# Minibinder variants against a DUF6252 family protein

A lone histidine sat among aspartates, threonines and hydrophobic side chains on the strands of the target site, part of a DUF6252 family protein from Hymenobacter negativus. Every structure and binding outcome here was computed, not measured.

Target sequence: MSHLRFRFLRVAAAVLTLASLAACSSKKDDPQAPTGMSWTADGTASTDSSPQIVASSTNIDIIGSTGTAPNNATIHVGAPAQVGTYPITSTGAATADYIQRGGTATISYLASTGTVSISTLTANRVTGSFSFTAYNYSGGVSSPLVKTITNGRFDVAR

Starting minibinder, 91 residues: QYKEILYEFYKDIFSPDPPFAGVAKEAKGLVKDFLKNAKKAKDYKPHLRLLRSFVAHQYVEVNQFEGEEDDEEIQEQKKNYEEALKLLDAA

In silico complex, binder last:
Amino acid sequence: MSHLRFRFLRVAAAVLTLASLAACSSKKDDPQAPTGMSWTADGTASTDSSPQIVASSTNIDIIGSTGTAPNNATIHVGAPAQVGTYPITSTGAATADYIQRGGTATISYLASTGTVSISTLTANRVTGSFSFTAYNYSGGVSSPLVKTITNGRFDVAR
Amino acid sequence: QYKEILYEFYKDIFSPDPPFAGVAKEAKGLVKDFLKNAKKAKDYKPHLRLLRSFVAHQYVEVNQFEGEEDDEEIQEQKKNYEEALKLLDAA
Repeated sequence: MSHLRFRFLRVAAAVLTLASLAACSSKKDDPQAPTGMSWTADGTASTDSSPQIVASSTNIDIIGSTGTAPNNATIHVGAPAQVGTYPITSTGAATADYIQRGGTATISYLASTGTVSISTLTANRVTGSFSFTAYNYSGGVSSPLVKTITNGRFDVAR
Repeated sequence: QYKEILYEFYKDIFSPDPPFAGVAKEAKGLVKDFLKNAKKAKDYKPHLRLLRSFVAHQYVEVNQFEGEEDDEEIQEQKKNYEEALKLLDAA
């Protein structure tokens, strides 16, 4: 007998490394930025402190979730396993989707435009950003549902 | 035909029944059927990436089951999705 699906991982508190010796700072990838994944969906900000990563030598997929059944949402971005900026197009190398679950219905939005950027890719860390526009046509082609994702970020330990 | 495979996989992913035991057991076979049919079309790569997205999504959902380390059915589902992802990565 299976239980309801939950995201139940706690993320360890970020360690603040103070190197503020002078007024000026050299800006490199900031390890004190919030770990996890964040995005804005149609103007509503969401975070997941424990997103999942599925990685191989060729592909990286990062999946975040917010809410609990029956009203949870799941976001996915995928890209080649290499630092770079990748378009989400019919020929582009990136993908994204957004799945909204709600009681009696699930609505999946597939991205057709946007970008996924991987800024840091090391053995222990993947960071980057994303934005996209995604559509759902399952209710009829004349009235597609649209989900606009902005301010997407991920910073995931692996 | 590969679009029909995507549609069936997509429909099963959004079933309200947790977990998707039938899809997990068949995920490797569905991926093989997709890859066999998709390579016949010149525009298959965006659909390959979408199928990978769907399989990765299901893998994460199965891994989100709390306290399920000893559940043999859940562990078999995780394995089946892992094998499906390996096939997609190799393509």

Each variant was made from the best design so far, called the parent, and compared with it.

## 1. L50Y/Y59D

Both mutations fell in helix 3 of the starting design, which had no reliable pose to show what either residue touched. Introducing L50Y/Y59D brought a decline in predicted binding. The variant could not be placed reliably either, leaving the loss unexplained, and the starting design remained the parent.

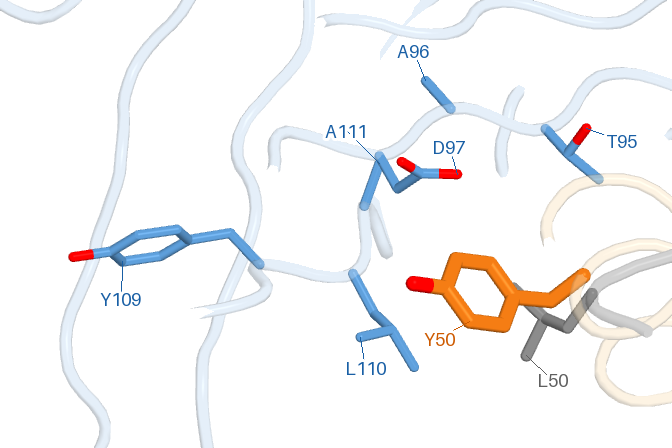
L50Y near target T95, D97 and L110, with the old side chain gray, the new one orange and target residues blue. Throughout, dashed lines are the polar contacts of just the one model drawn; the text follows the consensus of the predictions, so the two can differ.

## 2. K11F/P16A

A helix 1 lysine became phenylalanine and a nearby loop proline became alanine, neither having known contacts. The K11F/P16A variant was predicted to bind more tightly than the parent, and replaced it. A defined pose emerged with helix 3 against the target's strands, yet neither new residue made steady contact. The benefit may have been indirect, and could not be assigned to either mutation.

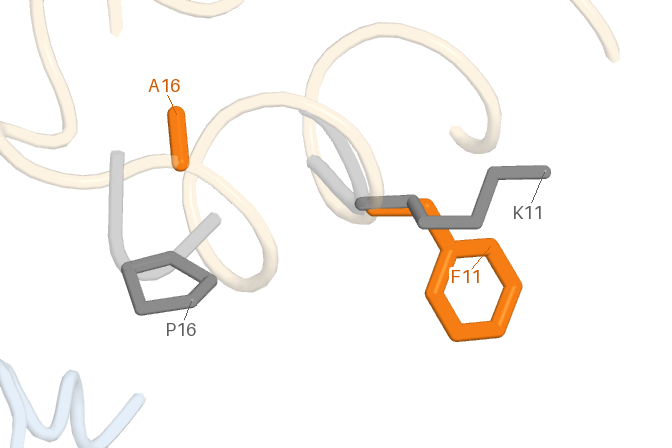
K11F and P16A, with the old binder laid onto the new pose and no target residue near enough to draw.

## 3. D17K/A56R

Binder D17 lay in a loop without a steady partner, while A56 in helix 3 rested against target V54 and D61. For D17K/A56R, the computed strength of binding shrank sharply. No dependable pose remained. Arginine was probably too large for the alanine's space, though the charge reversal at position 17 may also have hurt.

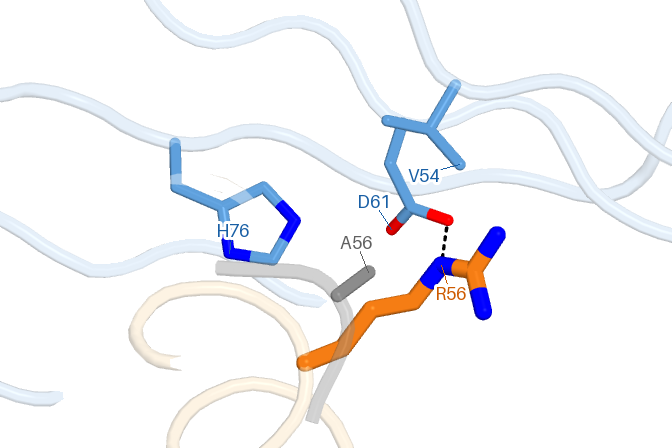
A56R beside target V54, D61 and H76.

## 4. H57K/V60M

In helix 3, H57 hydrogen-bonded to target D97 and lay against I63, H76 and I99, while binder V60 met target Q52 and I63. The H57K/V60M variant's modelled grip was looser than the parent's. Its placement became uncertain. Two long, flexible side chains may have fitted less well than a ring and a compact branch, but their effects were not separated.

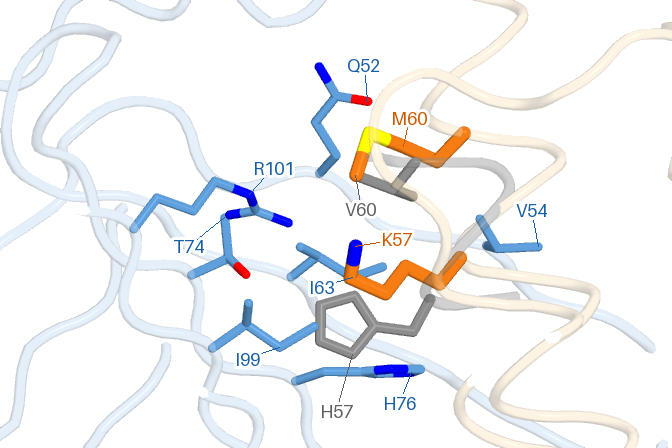
H57K and V60M among target Q52, I63, H76 and I99.

## 5. A56G

This mutation removed the methyl group that binder A56 placed against target V54 and D61. Taken alone, A56G was expected to bind far less tightly than the parent. The defined pose was lost. Glycine gives up packing and tends to destabilize helices, and either effect could have been responsible.

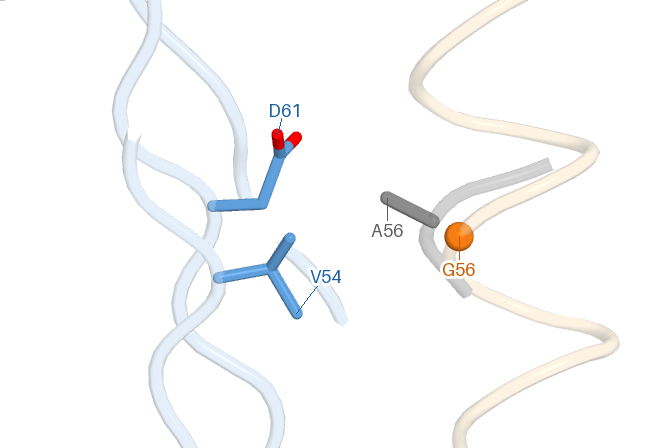
A56G laid onto the parent's pose, next to target V54 and D61.

## 6. V60E

Binder V60, in contact with target Q52 and I63, became glutamate. Introducing V60E produced a steep decline in predicted binding. The variant found no convincing position on the target, plausibly because a carboxylate would have had to shed water to sit against the hydrophobic I63.

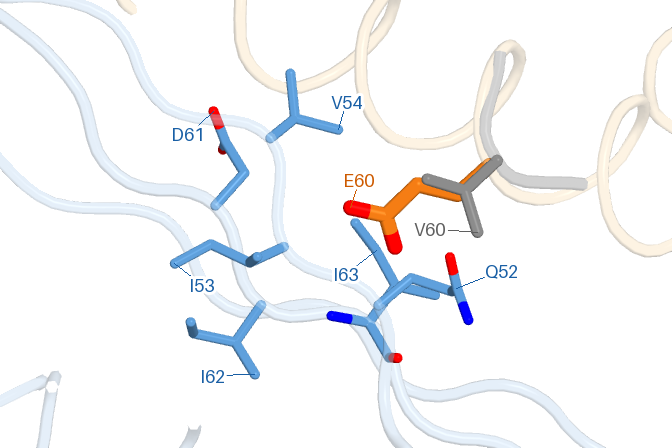
V60E laid onto the parent's pose, near target Q52, V54 and I63.

## 7. F14V/P46S

F14 in helix 1 had leaned on target S108, and P46 in helix 3 on target T91. The F14V/P46S variant was predicted to bind about as well as the parent, and was not kept. In a shifted pose, V14 still reached target S108, while S46 only grazed target S90. Neither original ring seemed essential, although opposing effects could have cancelled.

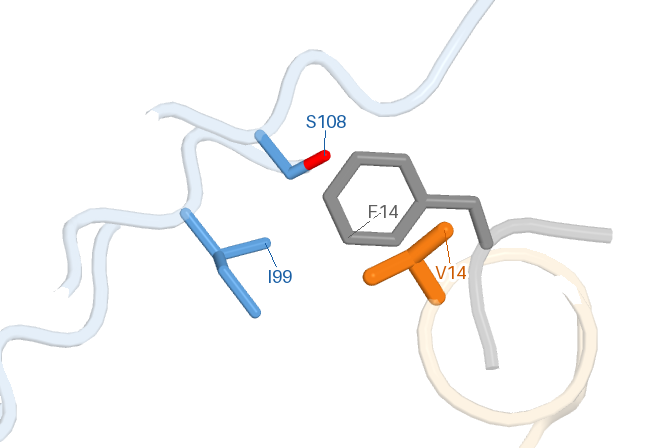
F14V by target I99 and S108, with the old binder laid onto the new pose.

## 8. R52Y

R52 in helix 3 had lain against target N59 and hydrogen-bonded to it. For R52Y, the predicted strength of binding grew greatly, making it the parent.

The tyrosine covered target N59 and D61. As the pose shifted, binder R49 gained a salt bridge to target D61, a hydrogen bond to N59 and contact with G78. Binder S53, F54 and H57 lost packing against target T95, L110 and H76, respectively. The gain likely came from both the ring's packing and the new polar partners it allowed R49 to reach.

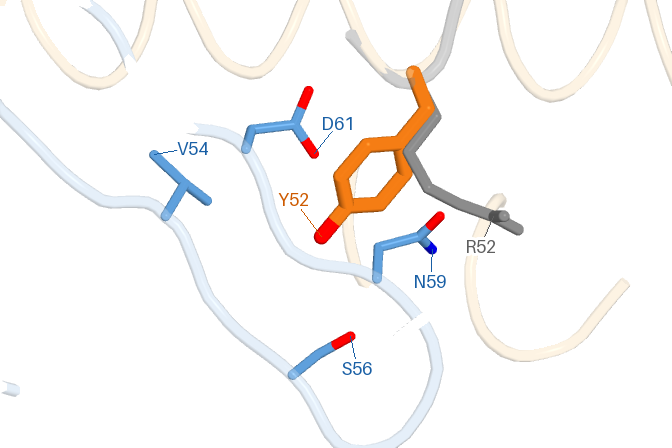
R52Y by target N59 and D61, with the old binder laid onto the new pose.

## 9. Y52W

Binder Y52, resting on target N59 and D61, was enlarged to tryptophan. The Y52W variant's computed grip was looser than before, so tyrosine stayed.

W52 spread over target V54, A55, S56 and N59 and hydrogen-bonded to D61, but the binder moved. Despite some gains elsewhere, its F11, R49 and H57 lost packing against target S108, T95 and I63, respectively. The larger ring apparently won local contacts at the expense of the overall fit.

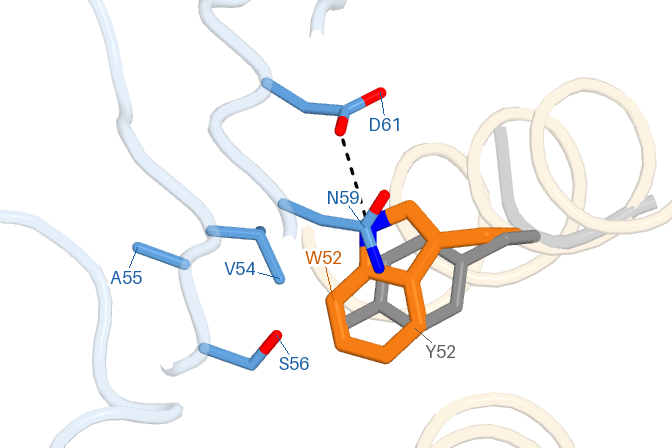
Y52W by target V54, S56, N59 and D61, with the old binder laid onto the new pose.

## 10. R49F/E66Y/G67D

Binder R49 had formed a salt bridge with target D61 and hydrogen bonds with N59 and T95, whereas binder loop residues E66 and G67 had no lasting contacts. Taken as a whole, R49F/E66Y/G67D was expected to bind far less tightly than the parent. No reliable pose survived. Phenylalanine could supply none of the arginine's polar bonds, making it the likeliest cause, though it was not tested alone.

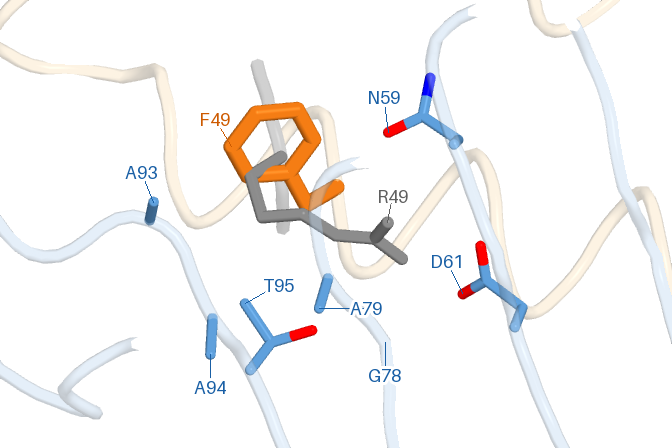
R49F laid onto the parent's pose, among target N59, D61, G78 and T95.

## 11. G67R

Binder loop residue G67 had no steady hold on the target. Introducing G67R led to a decline in modelled binding. The arginine found no stable partner either, but the pose changed: helix 1 gained contacts with target D97, S108 and L110, while binder R49 lost its hydrogen bond and packing with target T95. Replacing a flexible glycine may have disturbed helix 3 from a distance.

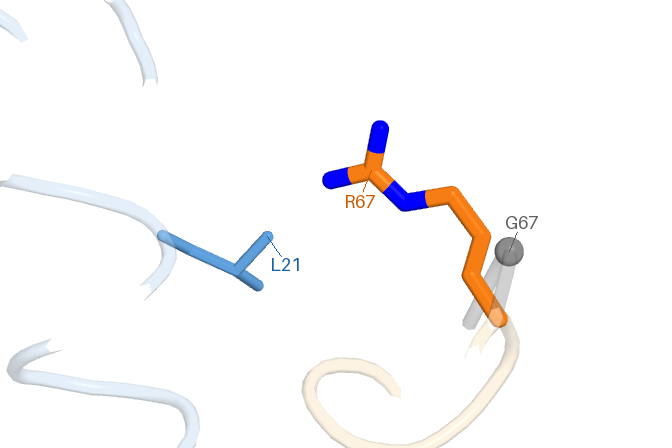
G67R and target L21, with the old binder laid onto the new pose.

## 12. S53T

S53 in helix 3 had only brushed target D61, H76 and T95. The S53T variant was predicted to bind much less tightly than the parent. In an altered pose, T53 packed against target H76 and T95 and formed hydrogen bonds with both, the H76 bond involving backbone. These added contacts did not explain the loss. Possibly the branched side chain crowded a close approach or suited the helix poorly.

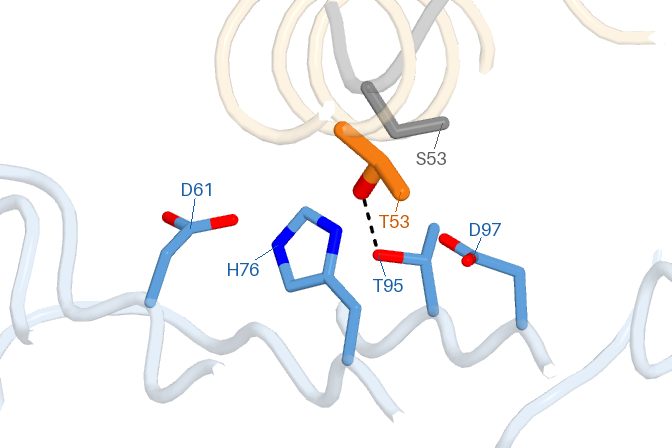
S53T among target D61, H76, T95 and D97.

## 13. F14M/E66K/G67N

In this parent, neither F14 in helix 1 nor loop residues E66 and G67 touched the target consistently. For F14M/E66K/G67N, the computed strength of binding shrank.

M14 skimmed target I99, R101 and S108, binder N67 met target F8, and K66 stayed free. The shifted pose added some packing but cost binder R49 its salt bridge to target D61, hydrogen bond to T95 and contact with G78. That loss plausibly outweighed the gains, whichever mutation caused it.

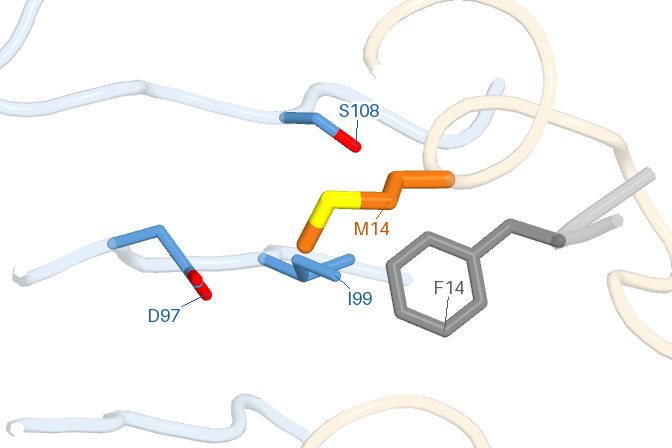
F14M near target D97, I99 and S108.

## 14. K3R

K3, early in helix 1, had no regular partner on the target. The K3R variant's predicted grip was tighter than before, and it became the parent. R3 itself just reached target S90, but the pose adjusted so that binder Y10 met target D97 and S108, and binder F11 met target Y137. With the charge unchanged, better seating of helix 1 was the likely benefit.

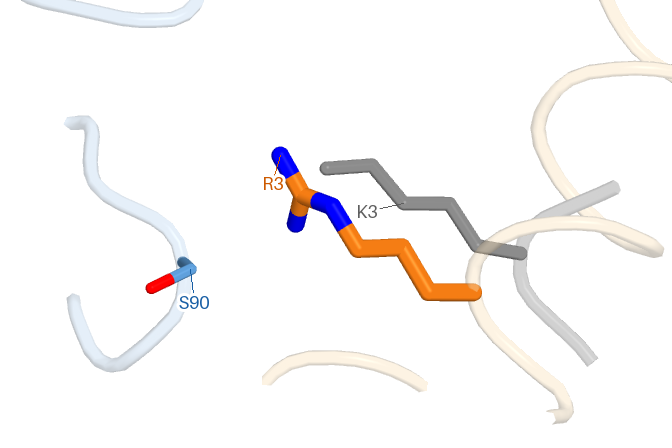
K3R beside target S90.

## 15. Y7E

Y7 in helix 1 had lain against target L110. Taken alone, Y7E was expected to bind less tightly than the parent. Glutamate still reached L110, while in the shifted pose binder P18 left target R101 and binder R49 picked up target A93. A charged side chain was perhaps a poorer partner for leucine, at least with the rest of this parent unchanged.

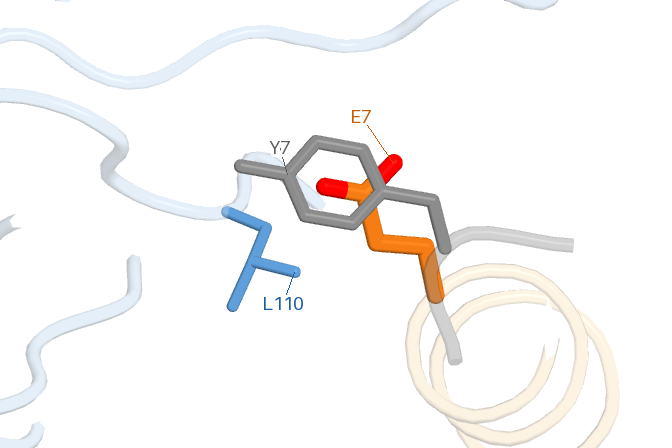
Y7E against target L110.

## 16. D43N

D43, in the loop before helix 3, had made glancing contact with target T91. Introducing D43N gave a decline in predicted binding. Asparagine kept no steady contact. So faint a lost touch explained little, and the negative charge may instead have helped stabilize the start of the helix.

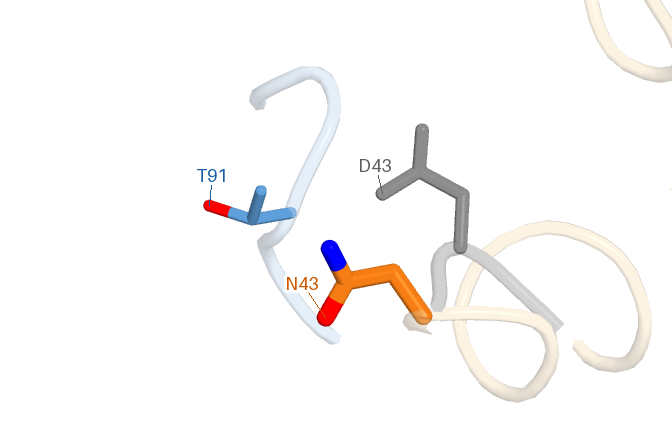
D43N near target T91.

## 17. Y7E/Y10F/P46A

Binder Y7 had touched target L110, and binder P46 target S90 and T91. Binder Y10 had lain across target D97, S108, Y109 and L110, hydrogen-bonding to D97 and the Y109 backbone. The Y7E/Y10F/P46A variant was predicted to bind more tightly than the parent, and all three mutations were kept.

F10 gave up the hydrogen bonds but retained the packing and added target I99. E7 still met target L110, and A46 target T91. Elsewhere, binder D17 gained a salt bridge to target R101, D43 packed against target T91, and H57 hydrogen-bonded to target T74. Since Y7E alone had been unfavorable, the benefit probably depended on Y10F, P46A or both.

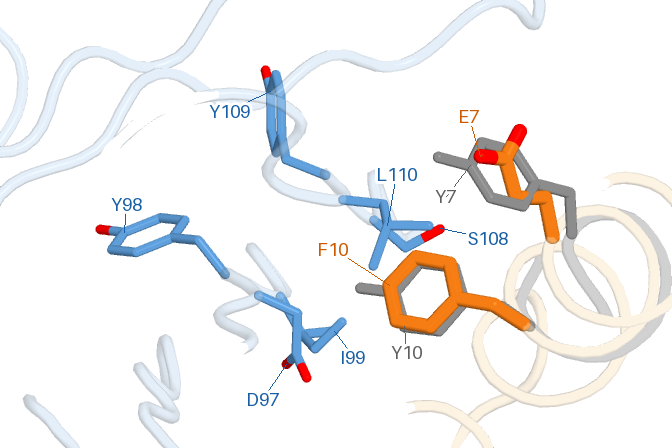
Y10F and Y7E by target D97, I99, S108, Y109 and L110.

## The best design

The best design carried K3R/Y7E/Y10F/K11F/P16A/P46A/R52Y. It had a confidently modelled interface and was predicted to bind far better than the start.

Final sequence: QYREILEEFFFDIFSADPPFAGVAKEAKGLVKDFLKNAKKAKDYKAHLRLLYSFVAHQYVEVNQFEGEEDDEEIQEQKKNYEEALKLLDAA

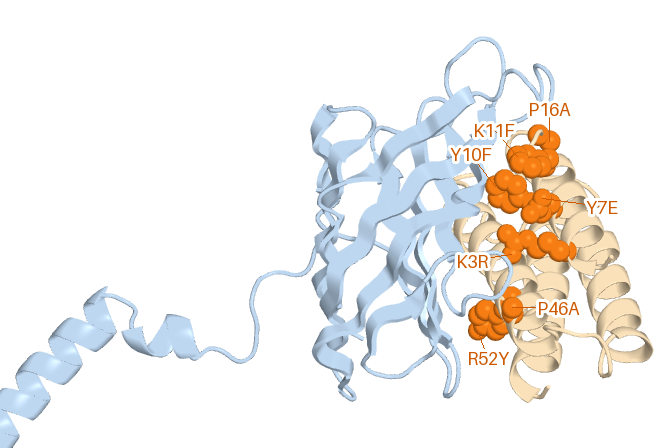
The whole final complex, with the target pale blue, the binder pale orange and side chains that differ from the start as orange spheres.

## What the target wanted from a binder

The predictions favored helix 3 lying closely across the target's strands. Around target N59, D61 and T95, they favored an arginine at binder position 49 for polar bonds, supported by tyrosine rather than arginine or tryptophan at 52. Further along, they preferred serine at 53, alanine at 56 and a compact hydrophobic valine at 60, against target I63. Histidine at 57 linked target T74 and D97, although neither it nor R49 was changed alone.

Helix 1 supplied a second patch, with arginine at 3 by target S90 and phenylalanines at 10 and 11 reaching target I99, L110 and Y137. Binder D17 and E61 paired with target R101.

The predictions argued against threonine at 53, glycine and probably bulk at 56, negative charge at 60, asparagine at 43, and loop mutations that drew R49 from its partners. Extra contacts at one position often failed to help when the rest of the binder shifted to accommodate them.